How does a protein grip a surface where a small hydrophobic patch lies among long, mostly positive side chains? It must cover the patch while giving nearby charges either partners or water. Our site belongs to the Rep endonuclease domain of replication-associated protein A from maize streak virus genotype A, and our binder is a nanobody.

Target sequence: SHRNANTFLTYPKCPENPEIACQMIWELVVRWIPKYILCAREAHKDGSLHLHALLQTEKPVRISDSRFFDINGFHPNIQSAKSVNRVRDYILKEPLAVFERGTF

Starting binder: EVQLVESGGGLVQPGGSLTLSCAASGSLSTDAIRAWYRQAPGKKRELVAGISGSGRAAYMDSVKGRFTISRDNAKNSVYLQMNSLRAEDTAVYYCAAFEELSDGGTRDYWGQGTLVTVSS

Predicted starting complex, target first:
Amino acid sequence: SHRNANTFLTYPKCPENPEIACQMIWELVVRWIPKYILCAREAHKDGSLHLHALLQTEKPVRISDSRFFDINGFHPNIQSAKSVNRVRDYILKEPLAVFERGTF
Amino acid sequence: EVQLVESGGGLVQPGGSLTLSCAASGSLSTDAIRAWYRQAPGKKRELVAGISGSGRAAYMDSVKGRFTISRDNAKNSVYLQMNSLRAEDTAVYYCAAFEELSDGGTRDYWGQGTLVTVSS
């Protein structure tokens, strides 16, 4: 289960465009009033594409379904972002593409 | 004992406007998320818009730019201003409130619904 206003998502081997991913994730959480999302694509060492997302909502997202954040069949690792600044810095270290929506 | 009562539904022409209202009775927290959902015939109930106690609003992309959710805490009420209405907006519209409990759970309240029909 997941219960947090700051969510860090990692989609391994996910080729989604960051803008499309942001749109899909944002719509999943409208009920909790999203404030900010950052999505970035990165190349992994093995050449595969990974997608990371940092999501902030006004109310804590509350889910028990591990598949809640799946987009187009890609299943993410779901983590609480205890330090949103560190997570954002991590995501932005060397991204191939980035998209942001809302206000950090 | 919280009750939500919707009003303002009716028949409207495509391109028209309509305002829905939802009043809460009882001891609903002003910090509760207030929301509008809709259910068209033969379809599942879907979220339309939500608004926090602080007034931050969020919209599904299908209605963004056409619908505006607002709240009046003094009247314990929320509103949905619907502009540029289309036939696909025809549905029963439900008011909802989501109240956070001290144990981390949520208590959900629903109104009985108000019918909006968009037809020429």

Every structure and outcome here is a model's prediction, not an experimental result. Numbering runs sequentially along each chain, without an antibody scheme. The parent sequence is the best design so far.

The first mutant changes binder aspartate 31 to tyrosine and glycine 50 to leucine. Asp31, in CDR1, salt-bridges target Lys59; Gly50, in CDR2, grazes target Ile33. With these edits, the complex is predicted to be far less stable. No reliable binding arrangement emerges, perhaps because a charge pair disappears or leucine crowds the patch.

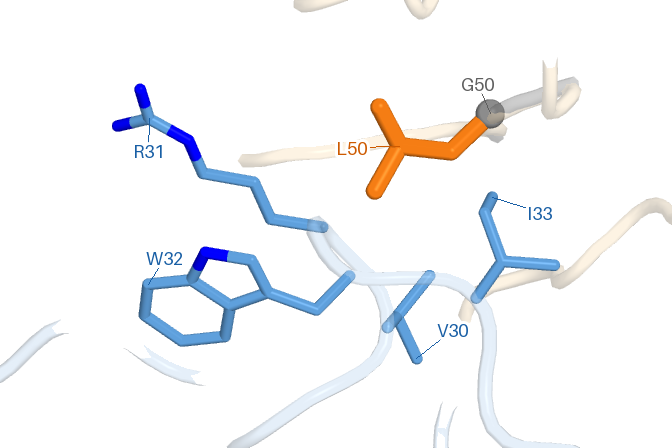
Glycine 50 to leucine, overlaid on the parent pose near target Val30 through Ile33, with old side chains gray, new ones orange and target residues blue. These views use one predicted model apiece and draw its polar contacts as dashes; the text goes by what most predictions agree on, which may be fewer bonds.

In CDR3, take glycine 104 to tryptophan, glycine 105 to serine and aspartate 108 to glutamate. The Gly104 backbone hydrogen-bonds to target Arg62, Gly105 brushes it, and Asp108 pairs with target Arg31. Owing to these edits, the modelled complex strengthens, and this becomes the parent sequence. Trp104 keeps the backbone bond and lies against target Arg3. That packing may outweigh losing both the Arg31 bridge and binder Asp61's hydrogen bond to target Gln23.

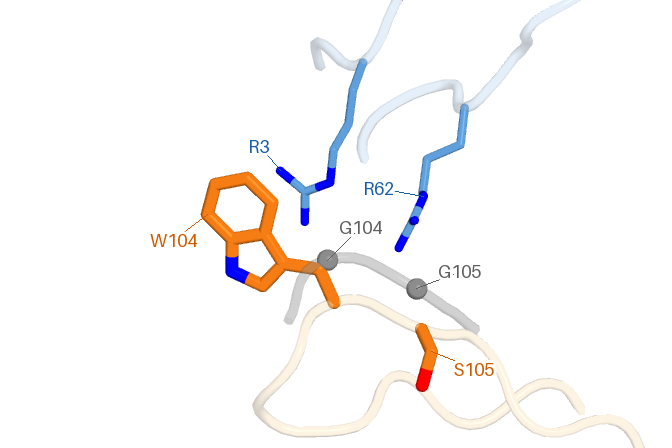
Glycine 104 to tryptophan and glycine 105 to serine, beside target Arg3 and Arg62.

Next come serine 54 to arginine, arginine 56 to proline and tryptophan 104 to serine. Ser54 and Arg56 both engage target Glu58, while Trp104 rests on target Arg3. Relative to the parent sequence, this mutant is expected to bind far worse. It cannot be placed confidently; plausibly the grip on Glu58 fails, and proline may distort CDR2.

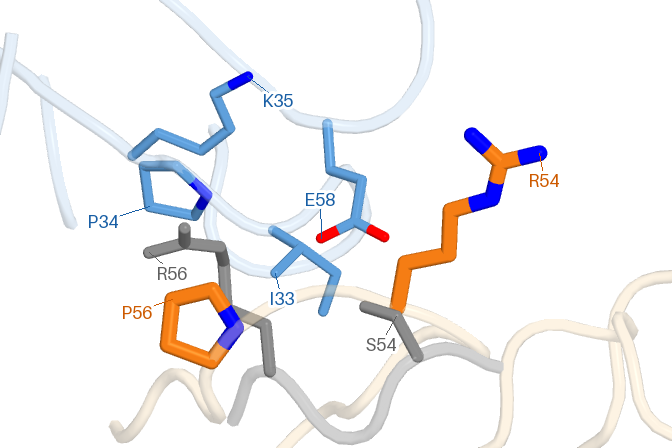
Arginine 56 to proline and serine 54 to arginine, overlaid near target Lys35 and Glu58.

Glycine 50 to glutamate and serine 105 to asparagine alter light contacts, with target Val30 and Ile33 and with target Arg62 respectively. Set against the parent sequence, predicted binding is far inferior, with no dependable pose. Both replacements of Gly50 add bulk, suggesting that space there is tight.

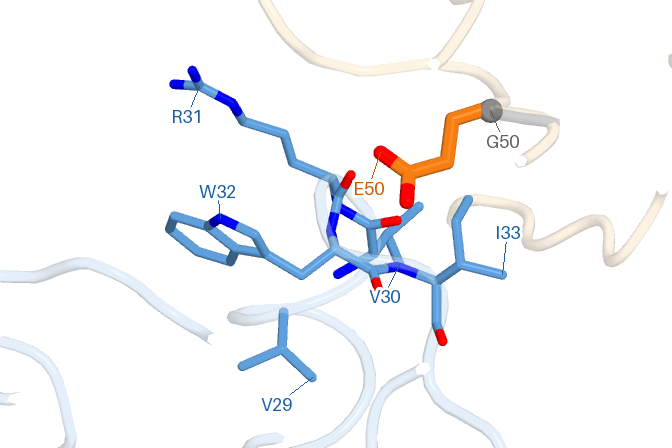
Glycine 50 to glutamate, overlaid near target Val29 through Ile33.

Consider isoleucine 51 to methionine, arginine 56 to lysine and tyrosine 59 to asparagine. Ile51 and Tyr59 skim the patch; Arg56 lies across target Ile33 and Lys35 and pairs with Glu58. Computed binding deteriorates sharply, leaving the pose uncertain. Lysine preserves the charge, so arginine's shape may matter, or the other edits may unsettle the loop.

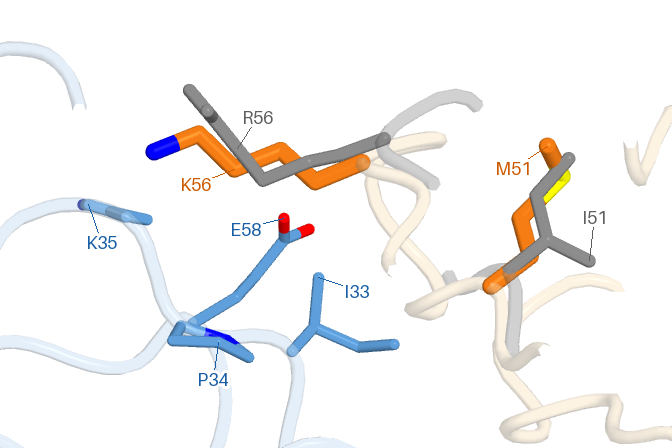
Arginine 56 to lysine and isoleucine 51 to methionine, overlaid near target Ile33 and Glu58.

Another mutant combines isoleucine 51 to arginine, phenylalanine 98 to asparagine and tryptophan 104 to asparagine. Ile51 grazes target Ile33, and the two rings cover target Arg31 and Arg3 respectively. Assuming these edits, the complex is expected to be much less stable. No convincing pose appears; lost aromatic packing or a charge disturbing CDR2 could be responsible.

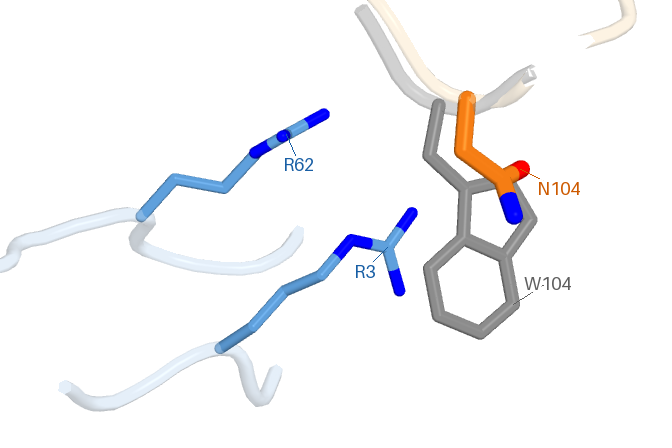
Tryptophan 104 to asparagine, overlaid near target Arg3 and Arg62.

Now take glutamate 100 to aspartate and tryptophan 104 to glycine. Both old residues engage target Arg3, by charge and by packing respectively. With this pair, the predicted complex strengthens, giving a new parent sequence. Asp100 nestles against target Arg62 in a salt bridge, and the Gly104 backbone bonds to both arginines. A shorter acid and a flexible glycine may together seat the loop better.

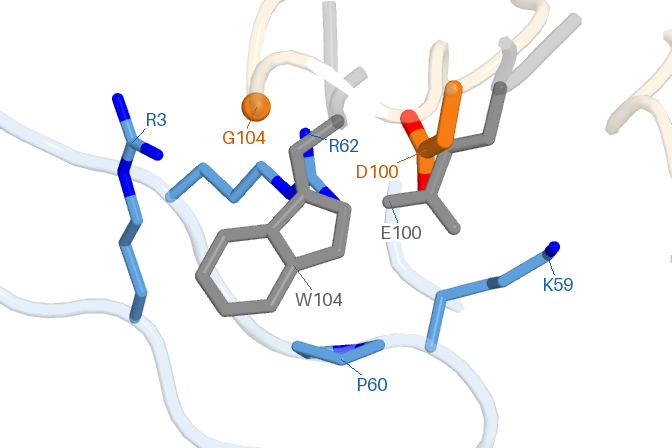
Glutamate 100 to aspartate and tryptophan 104 to glycine, beside target Arg3, Lys59 and Arg62.

Isoleucine 51 to tyrosine, aspartate 100 to histidine and glycine 104 to aspartate edit those same arginine partners, plus a marginal contact with target Ile33. This mutant is predicted to bind far worse and has no trustworthy pose. Histidine, being mostly neutral, probably cannot replace the salt bridge, though the other edits may contribute.

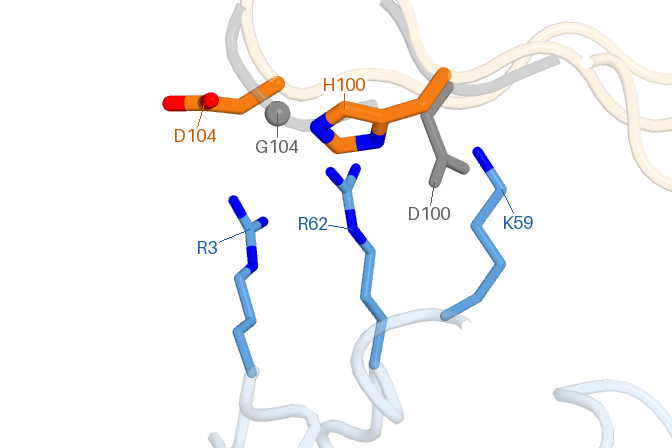
Aspartate 100 to histidine and glycine 104 to aspartate, overlaid near target Arg3 and Arg62.

Next are isoleucine 33 to valine, threonine 106 to glutamate and glutamate 108 to aspartate. Binder Ile33 presses against target Ile33 and Lys59, Thr106 brushes target Arg31 and Arg62, and Glu108 has no steady partner. Against the parent sequence, modelled binding is inferior. Yet both new acids pair with Arg31, and Val33 keeps the same neighbours. Binder Asp100 gains a bridge to Lys59 but loses packing against Arg62. The contacts give no clear explanation; perhaps valine fills its space less well.

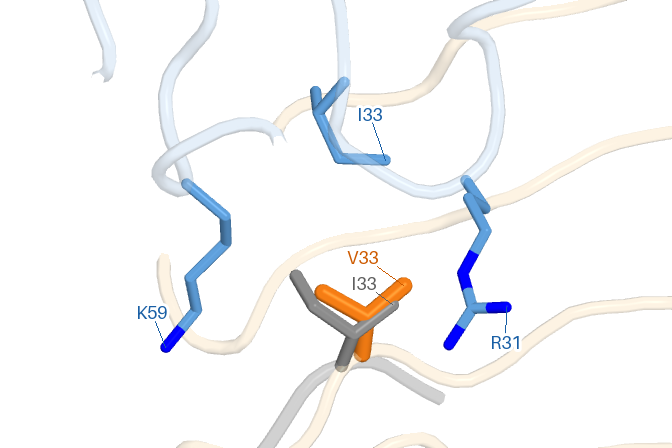
Binder isoleucine 33 to valine, beside target Arg31, Ile33 and Lys59.

Serine 52 to tyrosine comes with glycine 104 to aspartate. Ser52 hydrogen-bonds to target Glu58, and Gly104 to target Arg3 and Arg62. Predicted binding deteriorates greatly, without a credible pose. A ring may not fit where serine sits, and aspartate may restrict CDR3.

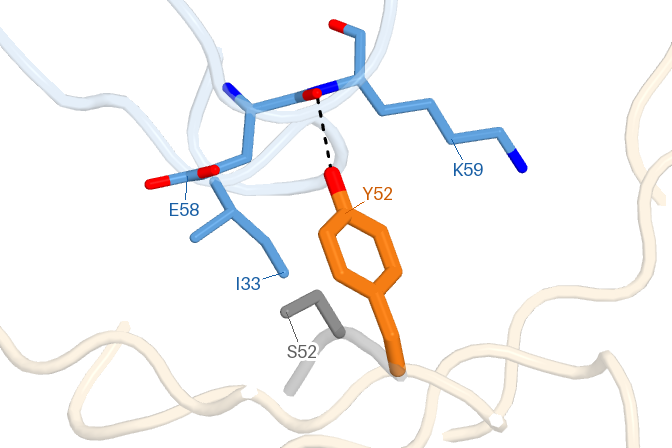
Serine 52 to tyrosine, beside target Ile33, Glu58 and Lys59.

Consider threonine 30 to serine, serine 105 to glycine and threonine 106 to glutamate. Thr30 has no lasting contact; the others brush target Arg62, and Thr106 also Arg31. Given these edits, the complex is predicted to be more stable, and the mutant becomes the parent sequence. Glu106 bridges to Arg31. Binder Asp100 again trades Arg62 packing for a bridge to target Lys59, while binder Asp61 loses its bridge to target Arg101. The new charge pairs plausibly help, but they also appeared in the valine mutant, so the accompanying edits matter.

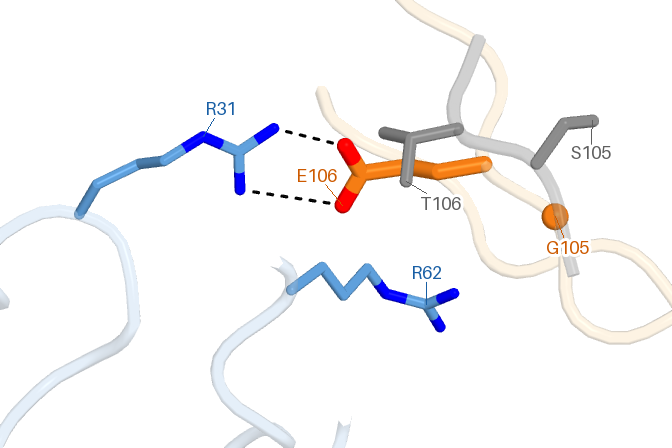
Threonine 106 to glutamate and serine 105 to glycine, beside target Arg31 and Arg62.

Phenylalanine 98 to glutamate and glycine 104 to aspartate replace the ring on target Arg31 and the backbone partner of target Arg3 and Arg62. Owing to these edits, the computed complex weakens. Glu98 pairs with Arg31, binder Asp100 with Arg3, and binder Ser102 bonds to Arg62. However, Asp104 disengages, and target Lys59 loses its bridges to binder Asp31 and Asp100. The gains apparently fail to repay the losses.

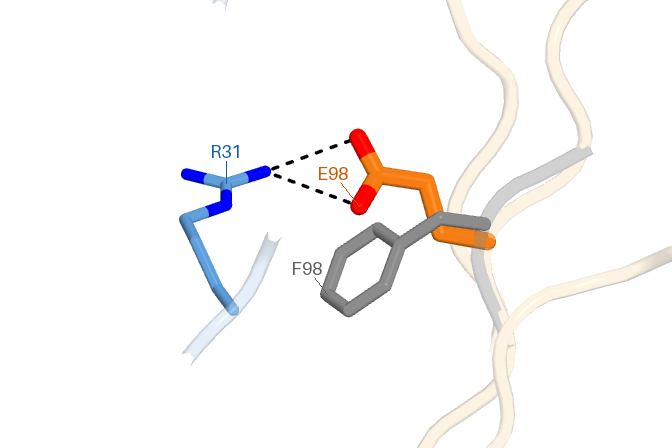
Phenylalanine 98 to glutamate, beside target Arg31.

Now combine serine 52 to arginine, tyrosine 59 to phenylalanine and glycine 104 to lysine. Ser52 holds target Glu58, Tyr59 skims target Glu27 and Val30, and Gly104 bonds to target Arg3 and Arg62. The mutant is expected to bind far worse, and its placement is unresolved. Arginine may be too long at 52, and lysine may repel the target's arginines.

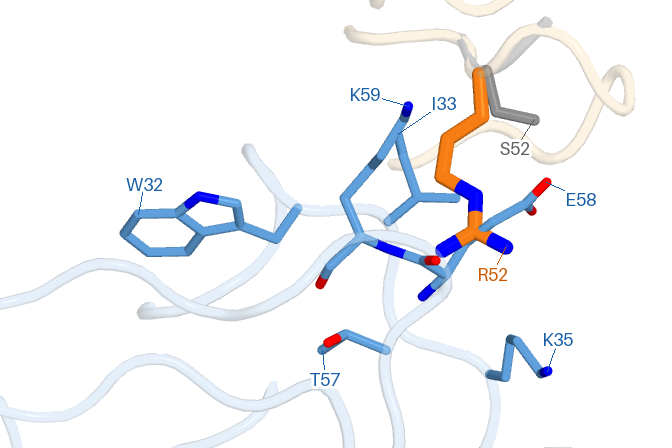
Serine 52 to arginine, overlaid near target Lys35, Glu58 and Lys59.

Take arginine 56 to glutamate, alanine 58 to tyrosine and glycine 105 to tryptophan. Arg56 pairs with target Glu58, Ala58 tucks against target Val30, Ile33 and Pro34, and Gly105 grazes target Arg62. Compared with the parent sequence, predicted binding is far inferior. Lacking a reliable pose, we can only suspect repulsion from Glu58 and crowding at the patch.

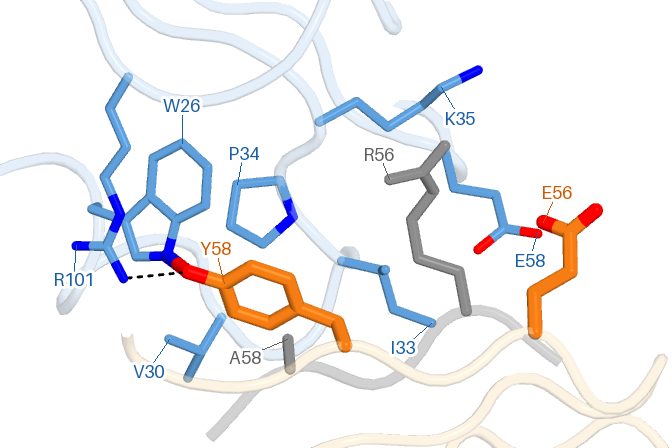
Alanine 58 to tyrosine and arginine 56 to glutamate, beside target Val30, Pro34 and Glu58.

Another mutant carries tyrosine 59 to tryptophan, phenylalanine 98 to arginine and glycine 105 to glutamate. Phe98 covers target Arg31; the others touch the target only lightly. Modelled binding persists about unchanged, and the parent sequence stays. Arg98 still lies against Arg31 and hydrogen-bonds to its backbone, binder Glu108 gains a bridge to it, and Trp59 and Glu105 remain peripheral. The added bonds may offset repulsion between the arginines.

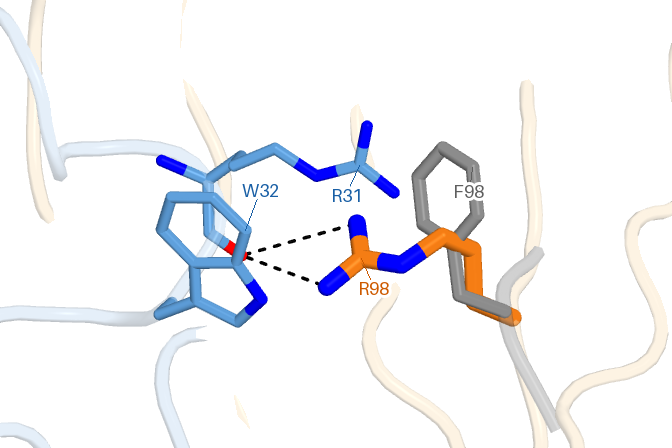
Phenylalanine 98 to arginine, beside target Arg31 and Trp32.

Next come isoleucine 33 to asparagine, glycine 104 to tyrosine and glutamate 106 to tyrosine. Their target partners are, in turn, Ile33 and Lys59, Arg3 and Arg62, and Arg31. With these edits, the complex is predicted to be far less stable, with no settled pose. Losing hydrophobic packing, loop flexibility and a salt bridge together is a likely cause.

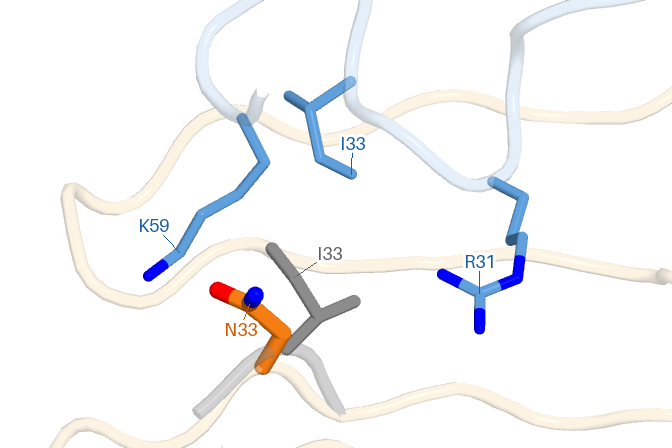
Binder isoleucine 33 to asparagine, overlaid near target Arg31, Ile33 and Lys59.

Serine 52 to arginine and glycine 105 to aspartate edit a hydrogen-bond partner of target Glu58 and a faint contact with target Arg62. The computed complex weakens greatly, and no pose is assured. Every large replacement of Ser52 accompanies such a loss, suggesting that fit matters more here than complementary charge, though none is tested alone.

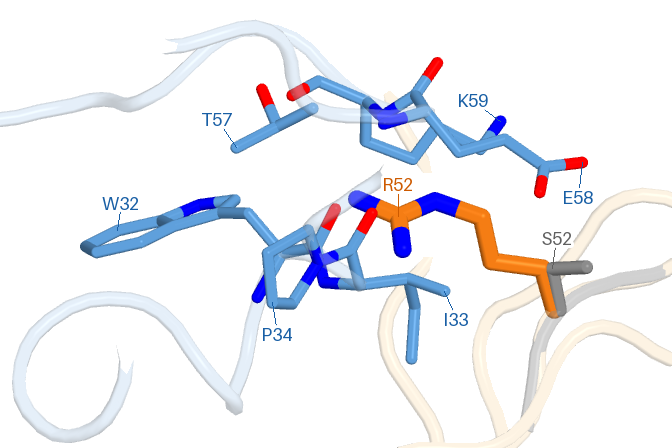
Serine 52 to arginine, overlaid near target Ile33, Glu58 and Lys59.

The best design overall carries threonine 30 to serine, glutamate 100 to aspartate, threonine 106 to glutamate and aspartate 108 to glutamate. It is predicted to bind far better than the start, with moderate confidence in its interface.

Final binder: EVQLVESGGGLVQPGGSLTLSCAASGSLSSDAIRAWYRQAPGKKRELVAGISGSGRAAYMDSVKGRFTISRDNAKNSVYLQMNSLRAEDTAVYYCAAFEDLSDGGEREYWGQGTLVTVSS

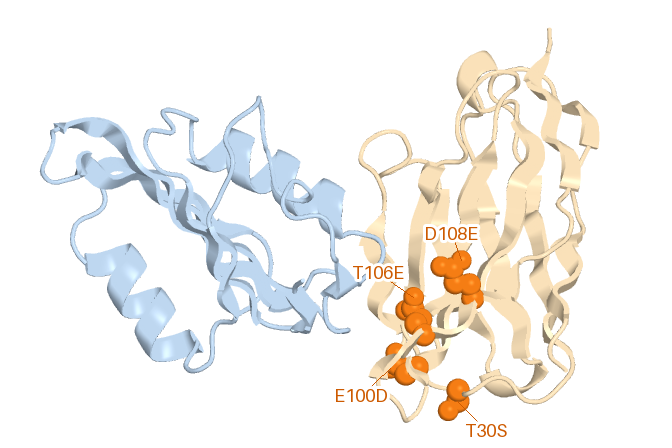
The final complex, target pale blue and binder pale orange, with side chains that differ from the start as orange spheres.

For this target, the predictions favor hydrophobic cover from binder Ile33, Leu47, Ala58 and Met60 over the patch around target Val30 and Ile33. They favor keeping binder Ser52, Ser54 and Arg56 around target Glu58. The target's positive charges call for well-placed acids: binder Asp31 for Lys59, Asp100 for Lys59 and Arg62, and Glu106 for Arg31. Binder position 98 suits a side chain that lies along Arg31, as phenylalanine and arginine do, and position 104 suits one that preserves backbone bonding, as glycine and tryptophan do.

Because the edits come in groups, the warnings are inferences: avoid bulk at binder positions 50, 52 and 58, avoid disturbing binder Ile33, Ile51 or Arg56, and do not assume that another acid helps merely because the surface is positive.